Engineer: The target is a MarR family DNA-binding transcriptional regulator from the Terrabacteria group. Its site combines helices with neighbouring strands and loops, and our minibinder has 74 residues.

Target sequence: MAADSEVPAAGADAPAALDPVIHAPARLRIMASLAGLADGDTIKFPRLQKVLGMTGGNLITHIRKLEGAGYVRSEKAGRTTTLSLTDSGRAAFHAYRQSLRDLLGSD

Starting binder: SEEDEEEELEAAVNILREYAEANELPSADVLDYLRSNMRDFAPSEKAGRRMRARLAALIKENPRFEALIKLVEQ

Computed backbone of the complex, before any changes:
């Protein structure tokens, strides 16, 4: 994905910007879909793939990045993989939305 | 439950097709997902038979599927 964040991890004065884990087209779409679930609800991998229209490999890759950040939880029950936001992921997405509102509405 | 198993099987098969058509090897993360999904067909004998039939058909379509399937089975 060439659309990964281009913001370098340079300098302590990087703008109070959009979380680079979330601020990528694929990962933002994933986070938004999962945030739309009610607390306690999960979504199955094939259903999420259909909703987003991503290739399976691409979806897996971005899910793993979100899991590595602690934002998404995946669980297996037999052969079924279900996905949801963690408490940390929900908080991070809320903060991302606030940062985006500040950026767009202030400017 | 049988509908869930079929949906997961179809998702796994579609991922294999993506890599076969692109002539690319899956990353470790993608292999881990596939192994988890495909290695143990034992929740029902019906699911196991369907999986094996689908894999056999894939190998007939394109020999790249055989190499990918072997990689998943390692």
């Amino acid at each position: 994905m060439a659309a990964d964040s281009e913001v370098p991890a340079a300098g302590a004065d990087a703008p109070a910007a959009l979380d680079p884990v979330i601020h990528a087209p694929a990962r933002l779409r994933i986070m938004a879909s999962l945030a739309g679930l009610a607390d306690g609800d999960t979504i199955k991998f094939p259903r999420l793939q259909k909703v987003l229209g991503m290739t399976g490999g691409n979806l897996i890759t971005h899910i793993r990045k979100l899991e590595g950040a602690g934002y998404v939880r995946s669980e297996k029950a037999g052969r079924t993989t279900t996905l949801s936001l963690t408490d940390s992921g929900r908080a991070a997405f809320h903060a991302y939305r606030q940062s985006l509102r500040d950026l767009l509405g202030s400017d | 439950s049988e509908e869930d198993e079929e949906e997961e099987l179809e998702a796994a098969v579609n991922i294999l097709r993506e890599y076969a058509e692109a002539n690319e090897l899956p990353s470790a993360d993608v292999l881990d997902y596939l192994r988890s999904n495909m290695r143990d067909f034992a929740p029902s004998e019906k699911a196991g038979r369907r999986m094996r039939a689908r894999l056999a058909a894939l190998i007939k379509e394109n020999p790249r599927f055989e190499a990918l399937i072997k990689l998943v089975e390692q």

Analyst: Every structure and change in binding here is a computational prediction, not an observation. The binder's first helix lies along target K44, P46 and T55 to G57. Its second meets target F45, I60 and R64, and the following loop reaches target R79. Each variant is compared with the incumbent, the best design so far.

Engineer: What happens with E18->Y + N37->Y in the binder?

Analyst: It ranks far worse. E18 rests against target T55 and hydrogen-bonds to the backbone of G56 and G57, while N37 only grazes target K76 and R79. The variant has no reliable placement, and neither replacement can be blamed separately.

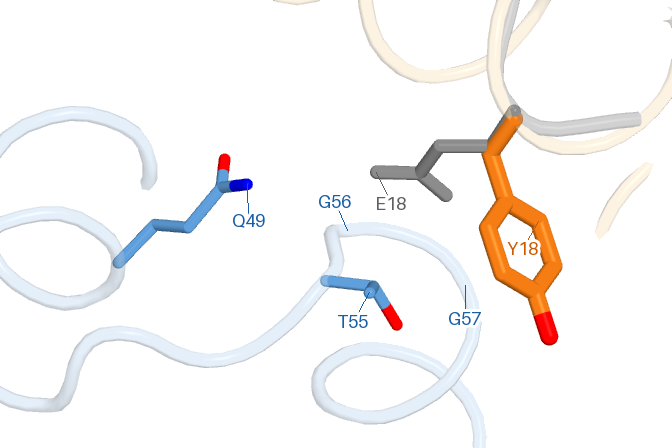
E18->Y overlaid on the earlier pose, with the old side chain gray, the new one orange and target Q49, T55, G56 and G57 blue. The close-ups each come from a single predicted structure, whose polar contacts are dashed; some don't hold up in repeat predictions, and the text doesn't count them.

Engineer: And Y33->E?

Analyst: That is predicted to be very damaging. Y33, on the second helix, sits against target F45 and I60. Glutamate's position is uncertain, but a charge probably suits this hydrophobic patch poorly.

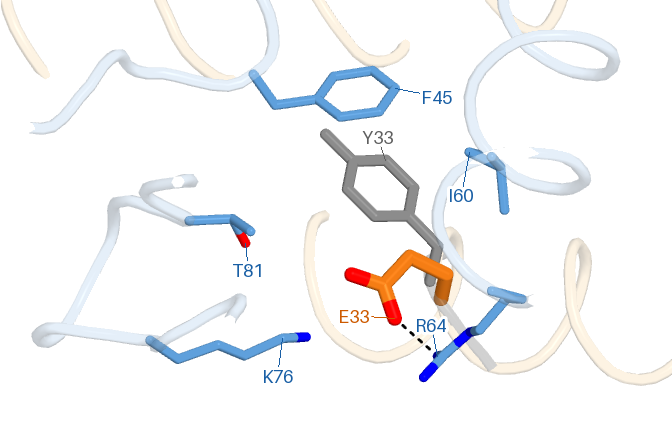
Y33->E with target F45, I60, R64, K76 and T81.

Engineer: What about Y19->R?

Analyst: The modelled interface deteriorates sharply. Y19, on the first helix, covers target G57. Glycine leaves backbone exposed, which a flat ring may cover better than a flexible, charged chain, though arginine's contacts are unresolved.

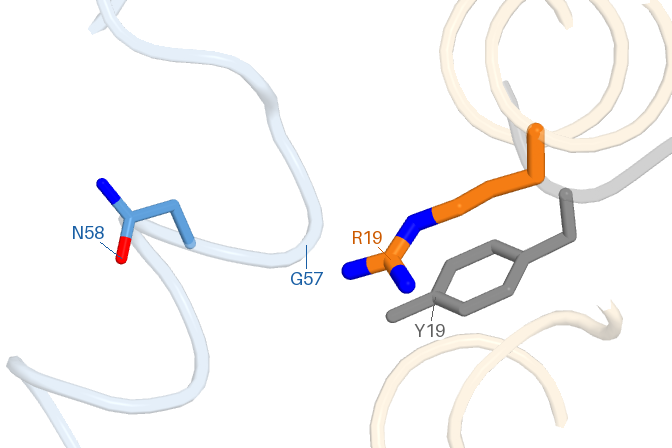
Y19->R overlaid on the earlier pose, beside target G57 and N58.

Engineer: How does I15->Q fare?

Analyst: It ranks far worse. I15, a helical turn from Y19, lies against target G56. No dependable pose emerges, but a polar amide may be costly to bury there.

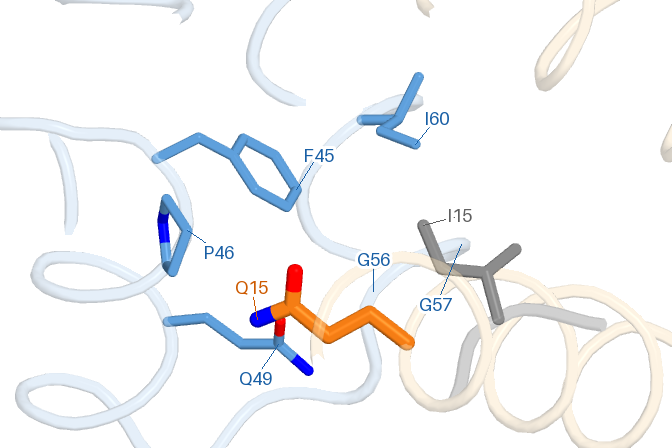
I15->Q overlaid on the earlier pose, near target F45, G56, G57 and I60.

Engineer: And D4->Q, early in that helix?

Analyst: It is predicted to be damaging. D4 touches target K44 and forms a salt bridge with it. The new geometry is uncertain, but neutral glutamine cannot keep that charge pairing, which plausibly explains the loss.

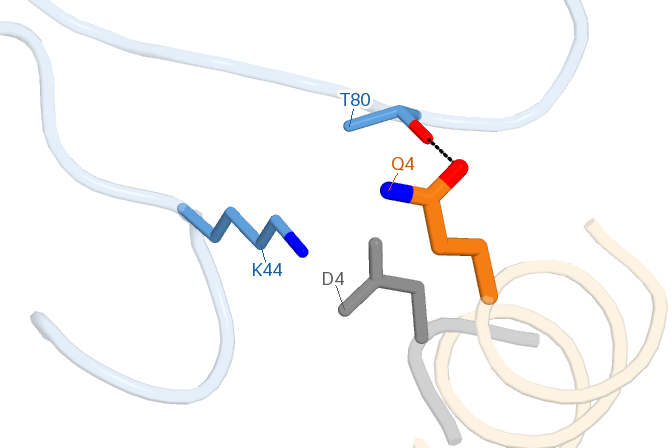
D4->Q with target K44 and T80.

Engineer: What does Y33->M do?

Analyst: The modelled interface deteriorates greatly. Methionine is hydrophobic, like the target F45 and I60 that tyrosine contacts, yet the variant cannot be placed with confidence. I infer that the ring's shape and rigidity matter too.

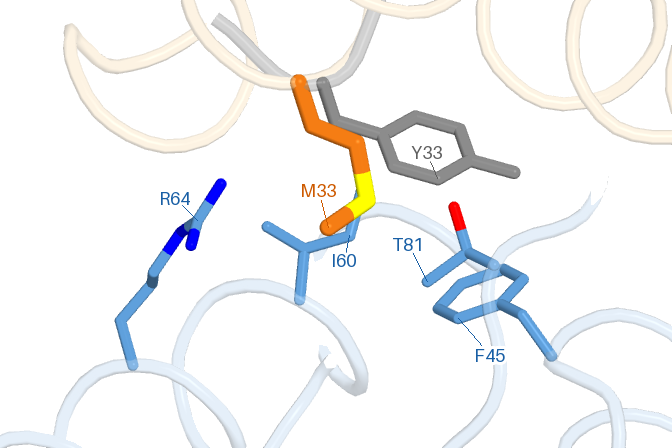
Y33->M with target F45, I60, R64 and T81.

Engineer: How about E18->L?

Analyst: That ranks far worse. Leucine's side chain cannot make glutamate's hydrogen bonds to the target backbone at G56 and G57. This incumbent may depend on them, although there is no trustworthy pose to confirm it.

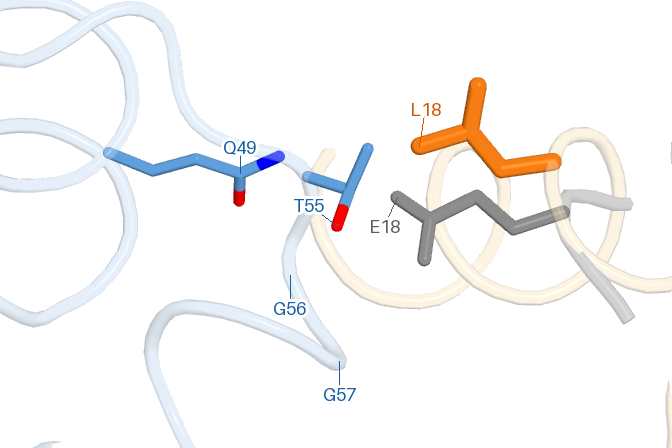
E18->L with target Q49, T55, G56 and G57.

Engineer: And I15->L?

Analyst: It ranks worse. Leucine keeps isoleucine's size and hydrophobicity but branches farther from the backbone. Its contacts are unclear, so I can only suggest that the fit against target G56 is sensitive to shape.

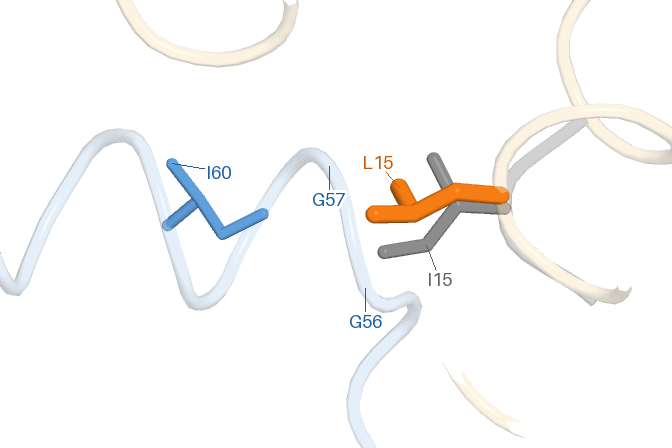
I15->L with target G56, G57 and I60.

Engineer: What comes of E7->V + D29->E?

Analyst: The pair is predicted to be damaging. E7 on the first helix touches target P46, and D29 on the second touches target R64. Valine favours helices less and glutamate lengthens the acidic side chain, but with two replacements and no settled pose, the cause stays open.

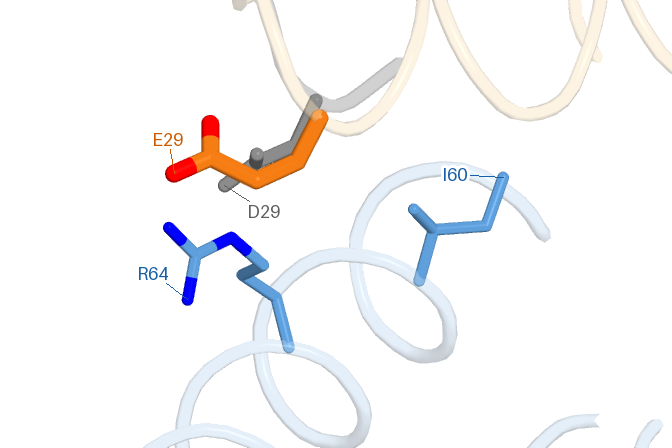
D29->E with target I60 and R64.

Engineer: And E5->D + E8->M?

Analyst: This variant ranks better and replaces the start as the incumbent. In the first helix, E5 has no steady contact, whereas D5 forms a salt bridge with target R79. M8 gives up glutamate's contact with R79 and its hydrogen bond to the target T81 backbone, and lies against target P46, T80 and T81. Binder V30 also gains contact with target G57, and binder D40 a salt bridge with target K76. Either replacement could be responsible.

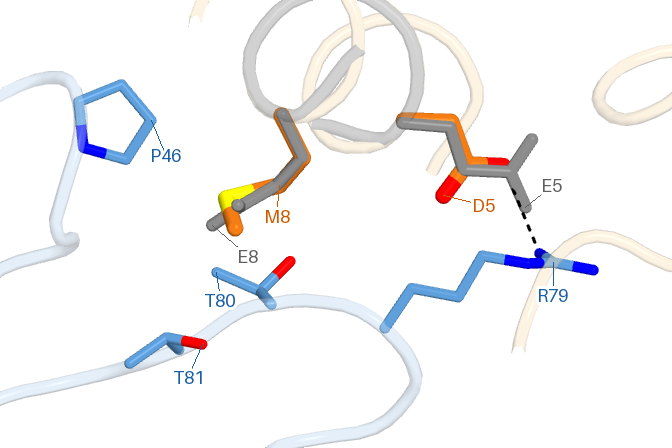
E5->D + E8->M with target P46, R79, T80 and T81.

Engineer: On that incumbent, what does I15->F do?

Analyst: It is predicted to be strongly damaging. The ring has no reliable placement and may be too bulky where isoleucine meets target G56. Together with glutamine and leucine, this suggests a preference for a compact, beta-branched hydrophobic residue.

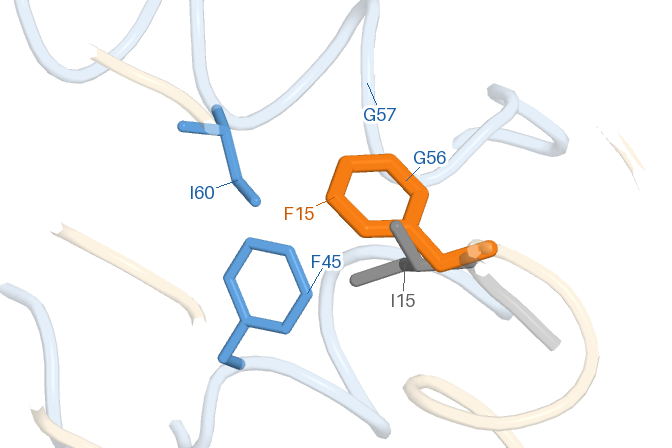
I15->F with target F45, G56, G57 and I60.

Engineer: What about D5->E + E18->L?

Analyst: It ranks far worse. The replacements alter the partner of target R79 and remove the group bonding to target G56 and G57, leaving the pose uncertain. E18->L alone is damaging in the starting design, so it may suffice here, but the share of D5->E is unknown.

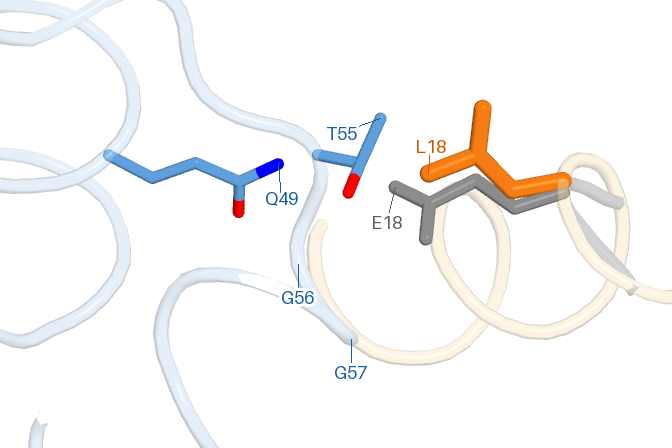
E18->L overlaid on the earlier pose, with target Q49, T55, G56 and G57.

Engineer: How does Y33->F fare?

Analyst: The modelled interface improves greatly, and F33 is carried forward. Both rings contact target F45, I60 and T81, so the contacts do not explain the gain. Possibly the patch favours an aromatic ring without a hydroxyl that must shed water on burial.

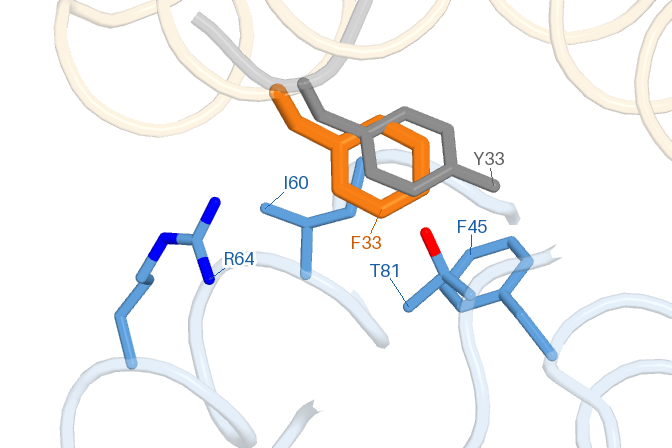
Y33->F with target F45, I60, R64 and T81.

Engineer: And N37->T, a turn farther along?

Analyst: It is predicted to be advantageous and joins the incumbent. N37 hydrogen-bonds to target K76 at this stage, while threonine only brushes it. However, binder D40 now nestles against K76, and binder A47 against target R79. The smaller residue may let its neighbours settle closer.

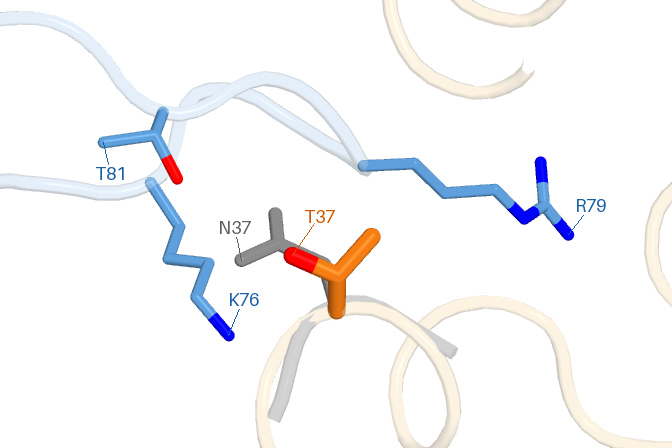
N37->T with target K76, R79 and T81.

Engineer: What happens with M8->E?

Analyst: It is predicted to be tolerated, ranking about level, so M8 stays. Methionine touches target P46 and T80, while glutamate touches T80 and T81 and hydrogen-bonds to the latter. Polar bonding seems to offset the lost packing. This hints that D5 drives the earlier paired gain, though the surrounding sequence now differs.

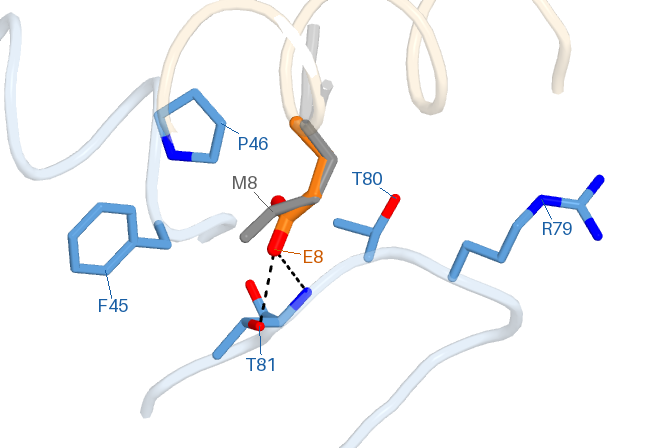
M8->E with target F45, P46, R79, T80 and T81.

Engineer: And E18->Y?

Analyst: It ranks about the same, and the incumbent keeps E18. Tyrosine still lies against target T55 but loses the hydrogen bonds to T55, G56 and G57. Binder Y19 also stops packing against target G57, as does binder D40 against target K76. Those losses leave the level result unexplained. Perhaps the ring compensates in a way leucine cannot, or this incumbent relies less on E18.

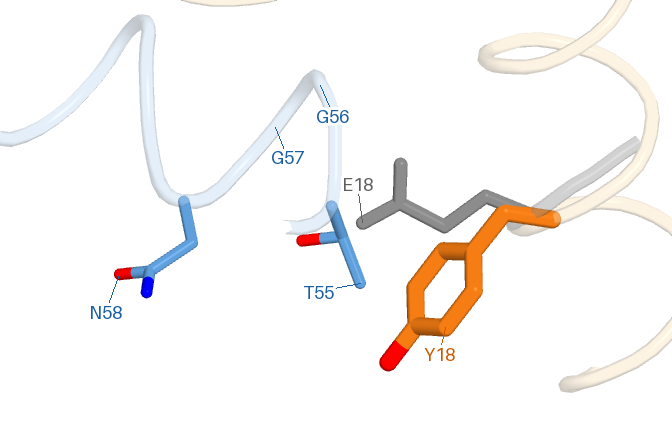
E18->Y with target T55, G56, G57 and N58.

Engineer: Which design is best overall?

Analyst: The one carrying E5->D + E8->M + Y33->F + N37->T. It ranks far better than the start, and its interface is predicted with confidence.

Final binder: SEEDDEEMLEAAVNILREYAEANELPSADVLDFLRSTMRDFAPSEKAGRRMRARLAALIKENPRFEALIKLVEQ

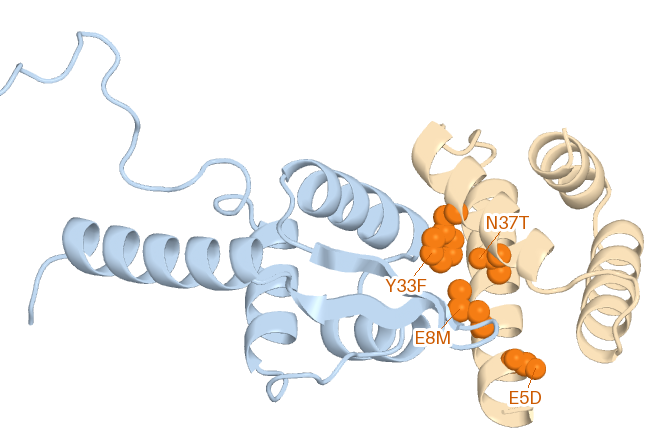
The final complex, with the target pale blue, the binder pale orange and side chains that differ from the start as orange spheres.

Engineer: So what does this target want from a binder?

Analyst: The predictions favour a closely fitted hydrophobic centre: binder F33 against target F45, I60 and T81, binder I15 against target F45 and G56, and binder Y19 over target G57. Around it they favour acidic residues facing positive charges, with binder D4, D5 and D40 paired with target K44, R79 and K76 respectively. Threonine is preferred to asparagine at binder position 37, and position 8 accepts methionine or glutamate. Glutamate at 18 supplies hydrogen bonds to the target backbone, although tyrosine is tolerated in the final design.

They disfavour glutamate or methionine in place of the ring at 33, a polar, bulkier or differently branched residue at 15, arginine at 19, leucine at 18 and neutral glutamine at 4.